Nanobody variants against an Acinetobacter RraB domain protein

The target is a regulator of ribonuclease activity B (RraB) domain-containing protein from Acinetobacter.

Target sequence: MQNEIDEASTLNTLNRMSNAGLDLTQPRLFDFQLWLPNQGAAIQISQEVFNMGFKASIYQDDEDRSWTCECSKVIIPSFENVIEIERKLHFLAQSYDGYSDGFGTMG

Starting nanobody: QVQLVESGGALVQPGGSLRLSCAASGFTVSTGIMRWYRQAPGKEREWVAGMYNRGGTTSYEDSVKGRFTISRDDARNTVYLQMNSLKPEDTAVYYCNVGKLNPYWGQGTQVTVSS

Here is the predicted structure of the unmutated complex.
Amino acid sequence: MQNEIDEASTLNTLNRMSNAGLDLTQPRLFDFQLWLPNQGAAIQISQEVFNMGFKASIYQDDEDRSWTCECSKVIIPSFENVIEIERKLHFLAQSYDGYSDGFGTMG
Amino acid sequence: QVQLVESGGALVQPGGSLRLSCAASGFTVSTGIMRWYRQAPGKEREWVAGMYNRGGTTSYEDSVKGRFTISRDDARNTVYLQMNSLKPEDTAVYYCNVGKLNPYWGQGTQVTVSS
């Protein structure tokens, strides 16, 4: 089963940010969302992404009761840098039955 | 290019049923997290249902549990929302979504429940 990040989707998202006025050549605090099925998974993955150099926070989604790990890091958000991070985080999340759930910045 | 196209909205009587479709392109529905939202006139968009992994883990907002079912057809790259026992308060534009921080939305499909 193919569990890869869709590169076309990532490029489209970065293009939308650029078209909206975000300068992608400058360091930006980027947030990467990981969806986790339970609290234990969220706690474990938060410790791992912290050791990878991210700020990590977890919370339970009040609506669907799933868990989110928000992984934040200052990066220059080129396509190559973003896709590399997405792949690493998605690969890690799969070991906890989780998935990458997008990225963003506070602009 | 990611695109989502909702369809299937209609005028129905209370107690009726509808099935909404969300046809996706540029994105494989079985690899991601698909969600349905709705927005009634004068209200904020609210989450309705989600499908969260390849095993089909699903979750529902309390007021639709037991009445709505999210499902997926991987061959058609399409997500469905089966809505049964419809009530006037289910009247809204329904949107499918992928992505949380930088979301993609369809144009929406209108569901109207009225006698």

All structures and outcomes here are computed predictions, untested by experiment. Numbering runs sequentially along each chain, without an antibody scheme.

The binder's CDR3 spans the target helix bearing Thr13 and Arg16 and the strands bearing Gln33 and Phe103. CDR1 and CDR2 cover target Trp35 and Tyr99, while binder Arg35 and Lys100 pair with target Asp101 and Asp61, respectively. Each variant is compared with the template, the best design so far. Replacements are always in the binder.

Variant 1. Threonine 31 goes to asparagine, asparagine 102 to phenylalanine and tyrosine 104 to valine. Thr31 grazes target Tyr99, Asn102 rests on target Thr13, and Tyr104 hydrogen-bonds to Thr13 and lies against Arg16. Predicted binding is stronger, and this becomes the template. Phe102 covers target Thr13, Arg16 and Met17, while Asn31 and Val104 make only glancing contact. The ring plausibly suits this partly nonpolar helix face, though its contribution is not isolated.

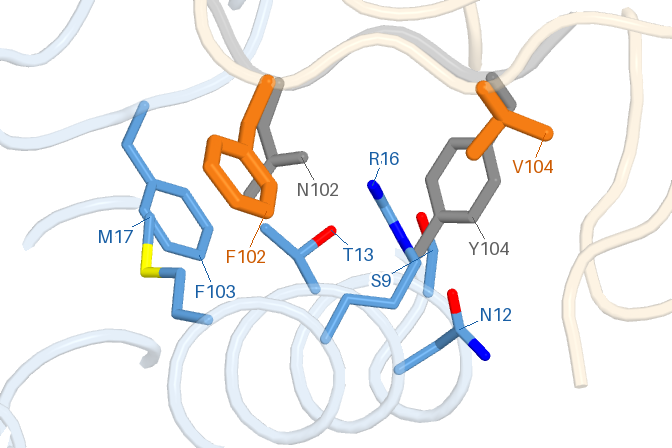
Asparagine 102 to phenylalanine and tyrosine 104 to valine near target Thr13, Arg16 and Met17, with old side chains gray, new ones orange and target residues blue. Only one of the repeated predictions is pictured each time, with dashes for its possible hydrogen bonds; the text goes by what most predictions agree on, which may be fewer bonds.

Variant 2. Isoleucine 33, against target Trp35, Tyr99 and Asp101, goes to valine, and valine 104, grazing target Arg16, returns to tyrosine. Predicted affinity trails the template's by far. No reliable pose emerges, so contacts cannot show which replacement is responsible.

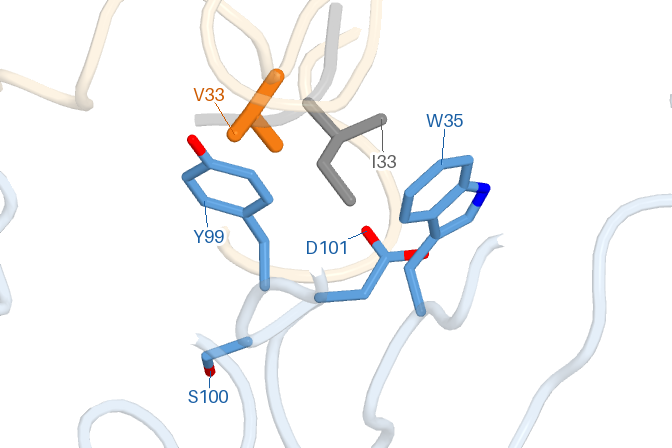
Isoleucine 33 to valine, overlaid on the template, near target Trp35 and Tyr99.

Variant 3. Glycine 26 goes to methionine, tyrosine 52 to phenylalanine and phenylalanine 102 to leucine. Gly26 skims target Asp6, Ala8 and Ser9, Tyr52 contacts target Trp35 and hydrogen-bonds to Asp64, and Phe102 covers the helix. With these replacements, recognition is expected to deteriorate sharply. The binder cannot be placed with confidence, and the three effects are inseparable.

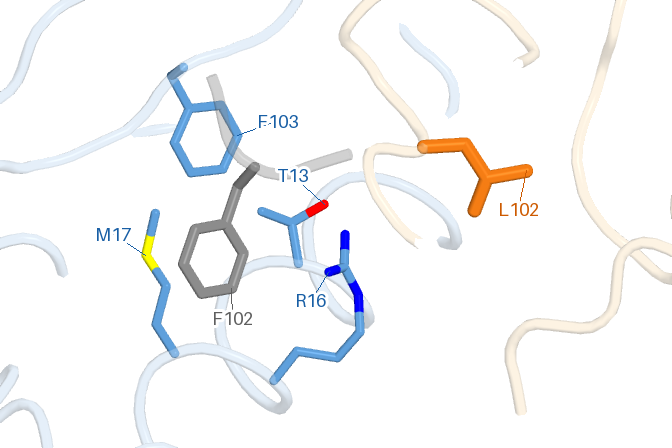
Phenylalanine 102 to leucine, overlaid on the template, near target Thr13, Arg16 and Met17.

Variant 4. Tyrosine 52, by target Trp35 and Asp64, goes to phenylalanine, and lysine 100, bonded to target Asp61, Thr68 and Asp101, goes to serine. Modelled binding is much weaker, with no dependable pose. Losing a positive charge beside acidic residues could be costly, but Phe52 may also contribute.

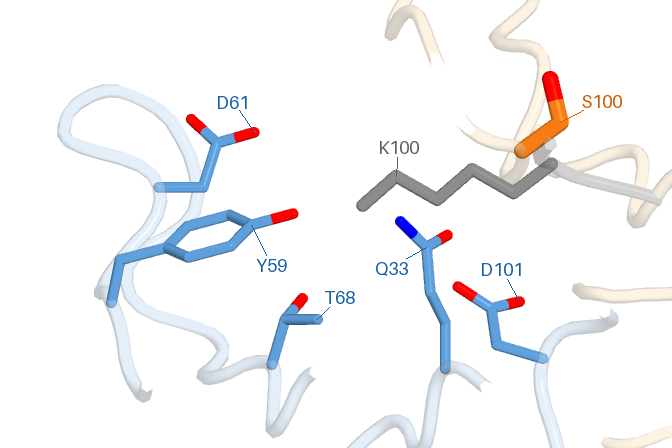
Lysine 100 to serine near target Asp61, Thr68 and Asp101.

Variant 5. Tyrosine 52, still by target Trp35 and Asp64, goes to valine, and arginine 54, hydrogen-bonded to target Asn3, goes to lysine. Computed affinity exceeds the template's, and both are kept. Val52 sits against target Trp35 and Tyr99, while Lys54 finds no lasting partner. The tyrosine's hydrogen bond is evidently dispensable, and a compact hydrophobic group may fit these rings better.

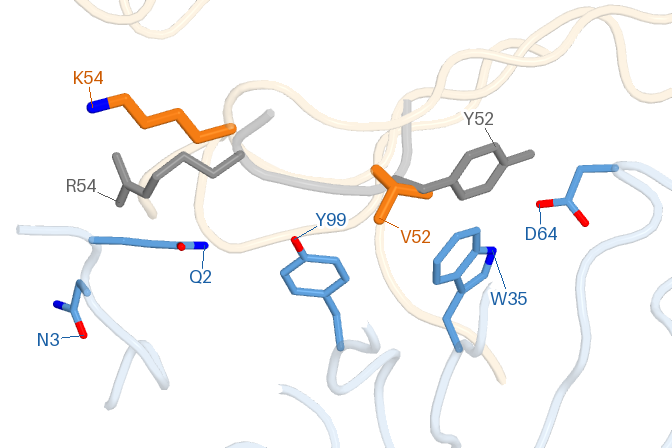
Tyrosine 52 to valine and arginine 54 to lysine near target Asn3, Trp35, Asp64 and Tyr99.

Variant 6. Glycine 32, with no regular contact, goes to lysine, and glycine 99, brushing target Asp101, goes to asparagine. Recognition is predicted to improve, and both carry forward. Lys32 leans on target Ser9 and Asn99 skims the helix, while binder Lys100 and Leu101 lose some interactions. The contacts hardly explain the gain, though replacing glycines may stiffen the loops.

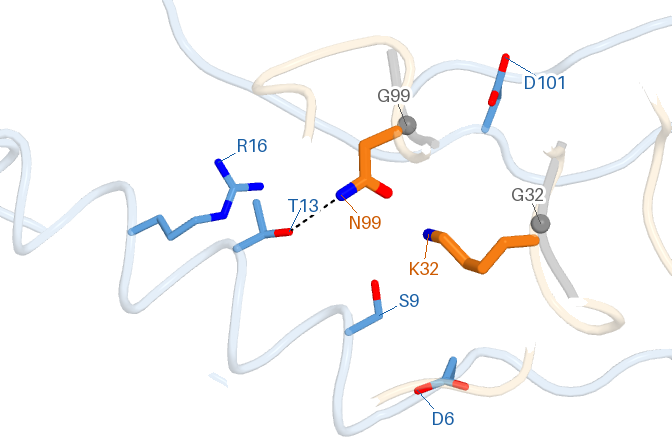
Glycine 32 to lysine and glycine 99 to asparagine near target Ser9, Thr13 and Asp101.

Variant 7. Glycine 26, skimming target Asp6, Ala8 and Ser9, goes to alanine, and proline 103, brushing target Arg16, goes to tyrosine. Predicted binding is far weaker, and the pose is unresolved. Proline may hold CDR3 in shape, but this pair cannot establish that.

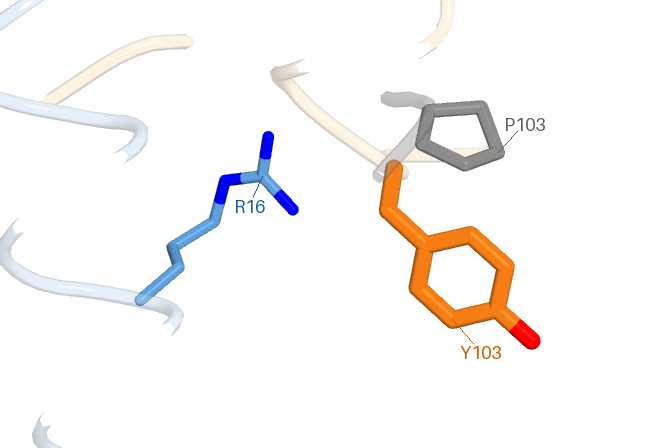
Proline 103 to tyrosine, overlaid on the template, near target Arg16.

Variant 8. Isoleucine 33, now against target Trp35 and Asp101, goes to valine. Modelled affinity surpasses the template's, and valine stays. Val33 contacts target Trp35 and Tyr99, and binder Lys32 gains a hydrogen bond to the target Ser100 backbone. The shorter side chain may let CDR1 settle closer. Variant 2's loss therefore probably reflects Tyr104 or the earlier background.

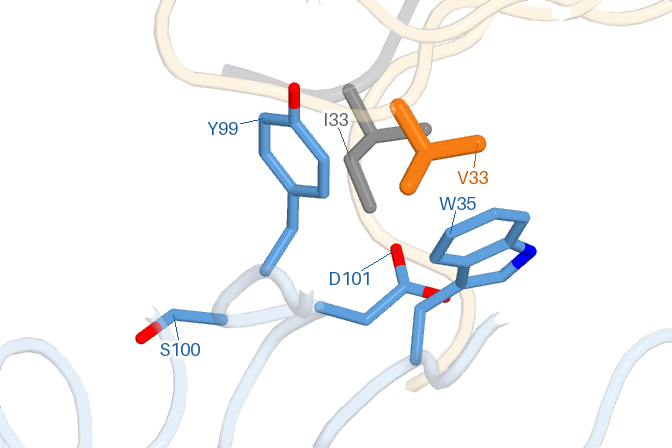
Isoleucine 33 to valine near target Trp35, Tyr99 and Asp101.

Variant 9. Asparagine 31, hydrogen-bonded to the target Glu4 backbone, returns to threonine, and proline 103, whose backbone bonds to target Arg16, goes to valine. Recognition is expected to fall steeply. No credible pose appears. Proline's removal is again suspect, and again accompanied by another change.

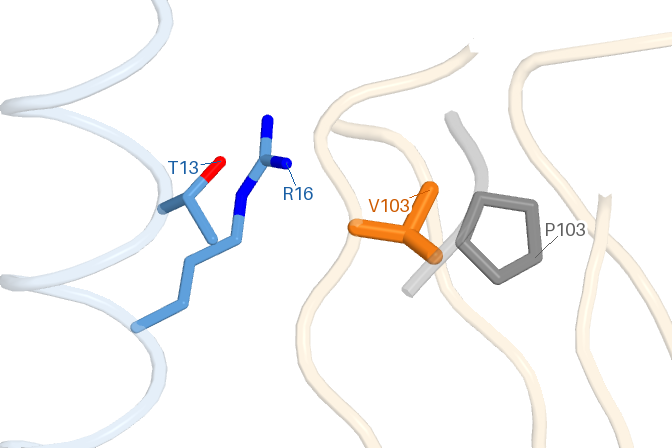
Proline 103 to valine near target Thr13 and Arg16.

Variant 10. Asparagine 31, bonded to target Glu4, goes to proline, and phenylalanine 102, over target Thr13, Arg16 and Met17, goes to leucine. Computed binding is much weaker. The pose shifts, with Pro31 resting on Glu4. Leu102 keeps Met17 and a backbone bond to Arg16 but loses the other helix packing. Leucine may cover too little surface, or proline may distort CDR1.

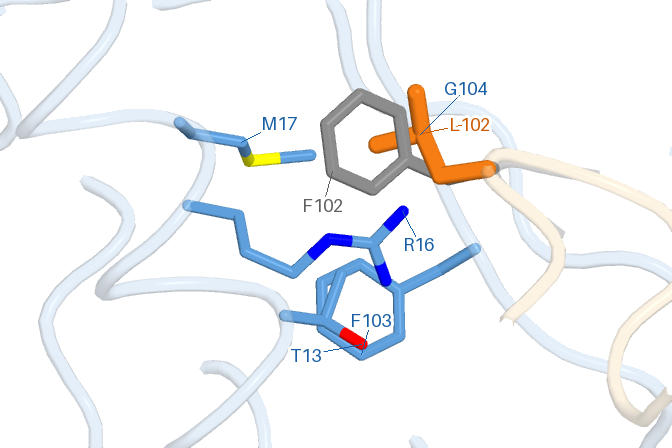
Phenylalanine 102 to leucine near target Thr13, Arg16 and Met17.

Variant 11. Valine 33 goes to aspartate, leucine 101 to glutamine and phenylalanine 102 to leucine. Val33 touches target Trp35 and Tyr99, Leu101 lies across target Asp31, Gln33 and residues 102 to 104, and Phe102 covers the helix. Predicted affinity falls far short of the template's. The binder adopts another pose, with Gln101 on target Ser57 and Tyr59 and the other two disengaged. Changing three hydrophobic anchors together probably undoes the original fit.

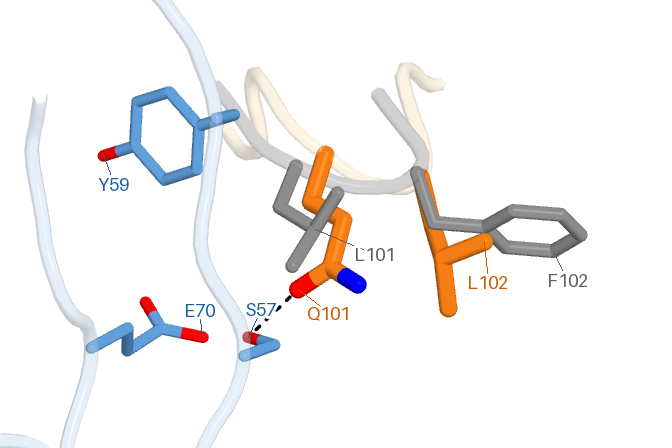
Leucine 101 to glutamine and phenylalanine 102 to leucine, with the old binder overlaid on the new pose, near target Ser57, Tyr59 and Glu70.

Variant 12. Valine 33, against target Trp35 and Tyr99, goes to arginine. Recognition is predicted to worsen greatly. Arg33 forms salt bridges with target Asp61, Glu63, Asp64 and Asp101, but leaves the aromatic pair, and binder Phe27 and Lys32 lose contacts. The new charge pairs apparently cannot repay the disrupted packing.

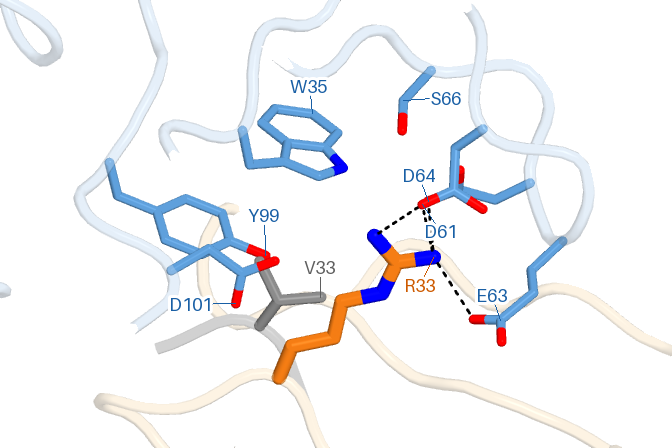
Valine 33 to arginine near target Trp35, Asp61, Glu63, Asp64 and Asp101.

Variant 13. Lysine 32, hydrogen-bonded to the target Ser100 backbone, goes to tyrosine. Modelled binding is far weaker, with no trustworthy pose. Since glycine served here earlier, the ring's bulk may matter as well as the lost bond and charge.

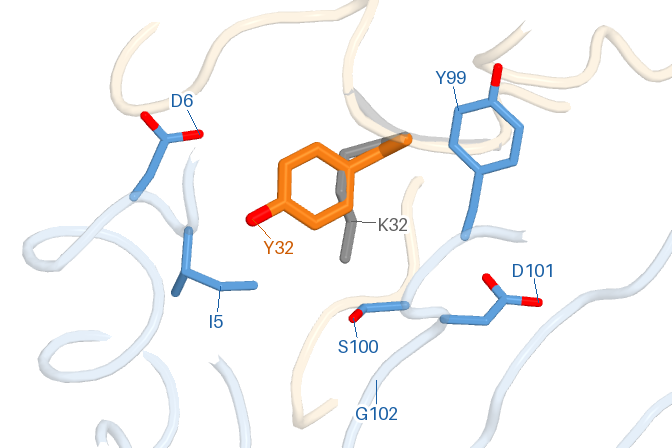
Lysine 32 to tyrosine, overlaid on the template, near target Asp6, Tyr99 and Ser100.

Variant 14. Glycine 26, skimming target Asp6, Ala8 and Ser9, goes to leucine, and serine 59, grazing target Asp64, goes to glycine. Computed affinity exceeds the template's, and both are adopted. Leu26 lies along target Ala8, Ser9 and Asn12, with a backbone hydrogen bond to Ser9. Gly59 has no steady contact, but binder Thr58 now engages target Trp35 and Asp64. Either patch could explain the gain.

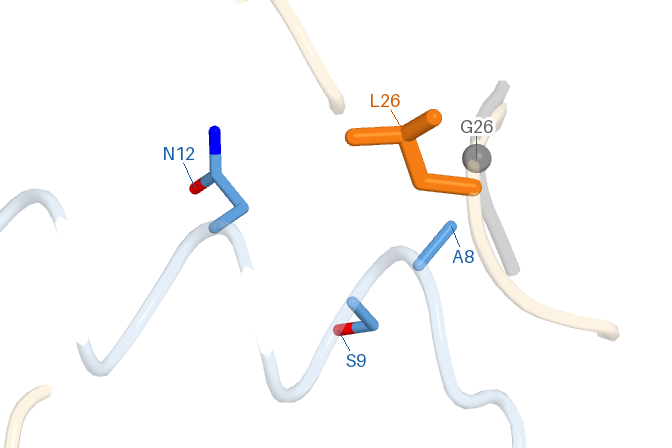
Glycine 26 to leucine near target Ala8, Ser9 and Asn12.

Variant 15. Lysine 54, now salt-bridged to target Asp97, returns to arginine, and leucine 101, spanning target Asp31, Gln33 and Phe103, goes to tyrosine. Recognition is expected to remain about the same, so the template stands. Arg54 keeps the bridge. Tyr101 preserves the packing and hydrogen-bonds to Asp31, but binder Phe102 loses target Thr13 and Arg16, perhaps cancelling any benefit.

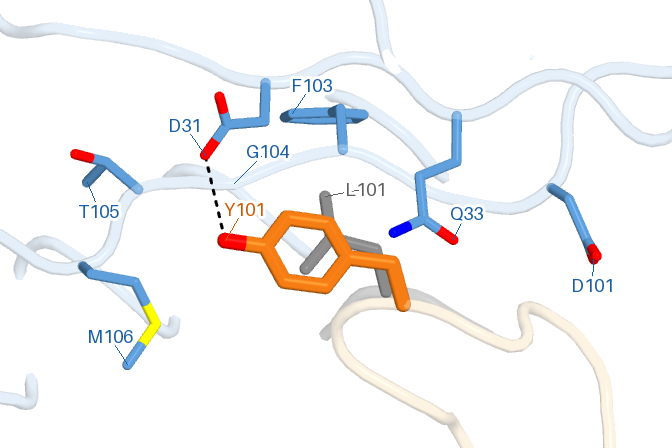
Leucine 101 to tyrosine near target Asp31, Gln33 and Phe103.

Variant 16. Leucine 26, along target Ala8, Ser9 and Asn12, returns to glycine, and lysine 54, paired with target Asp97, returns to arginine. Predicted binding is weaker. Arg54 again keeps the bridge, whereas Gly26 hardly reaches the helix, making lost leucine packing the likelier cause.

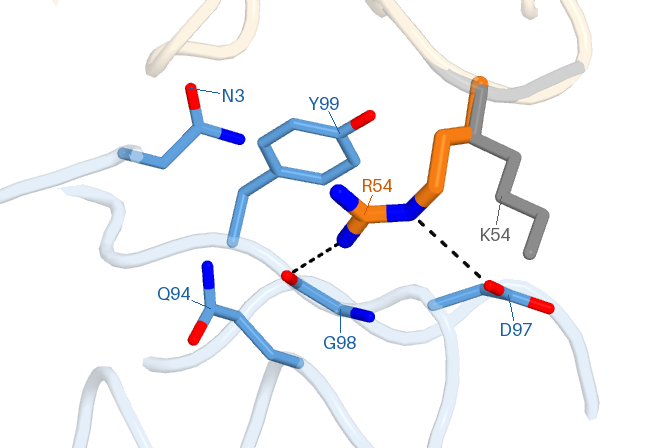
Lysine 54 to arginine near target Asp97 and Tyr99.

The best design is variant 14, carrying the replacements from variants 1, 5, 6, 8 and 14. Its interface is modelled with confidence, and its predicted binding is far stronger than the starting design's.

Final sequence: QVQLVESGGALVQPGGSLRLSCAASLFTVSNKVMRWYRQAPGKEREWVAGMVNKGGTTGYEDSVKGRFTISRDDARNTVYLQMNSLKPEDTAVYYCNVNKLFPVWGQGTQVTVSS

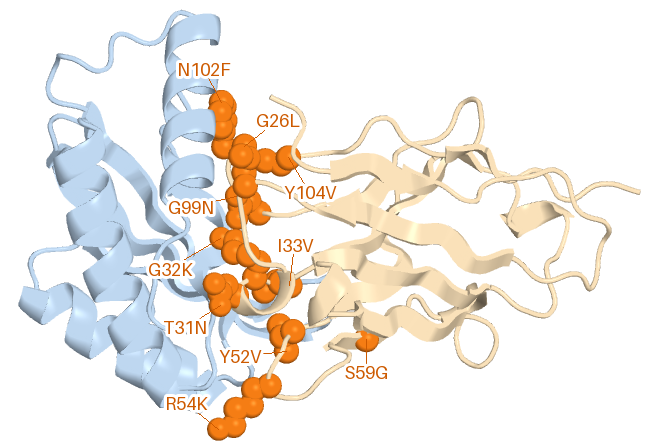
The final complex, with the target pale blue, the binder pale orange and side chains that differ from the start as orange spheres.

The predictions favor hydrophobic anchors on three target surfaces. Binder Leu26 and Phe102 cover the helix, compact valines at 33 and 52 meet target Trp35 and Tyr99, and leucine or tyrosine at 101 spans the strands. Around them, binder Arg35, Lys100 and a basic residue at 54 pair with target carboxylates, while Lys32 bonds to the target backbone.

The clearest things to avoid are arginine at binder position 33 and tyrosine at 32, each tested alone. Phenylalanine at 52, leucine at 102, serine at 100 and replacements of Pro103 also accompany large predicted losses, but only alongside other changes. Despite this target's acidic surface, added salt bridges are not favored when they cost hydrophobic packing.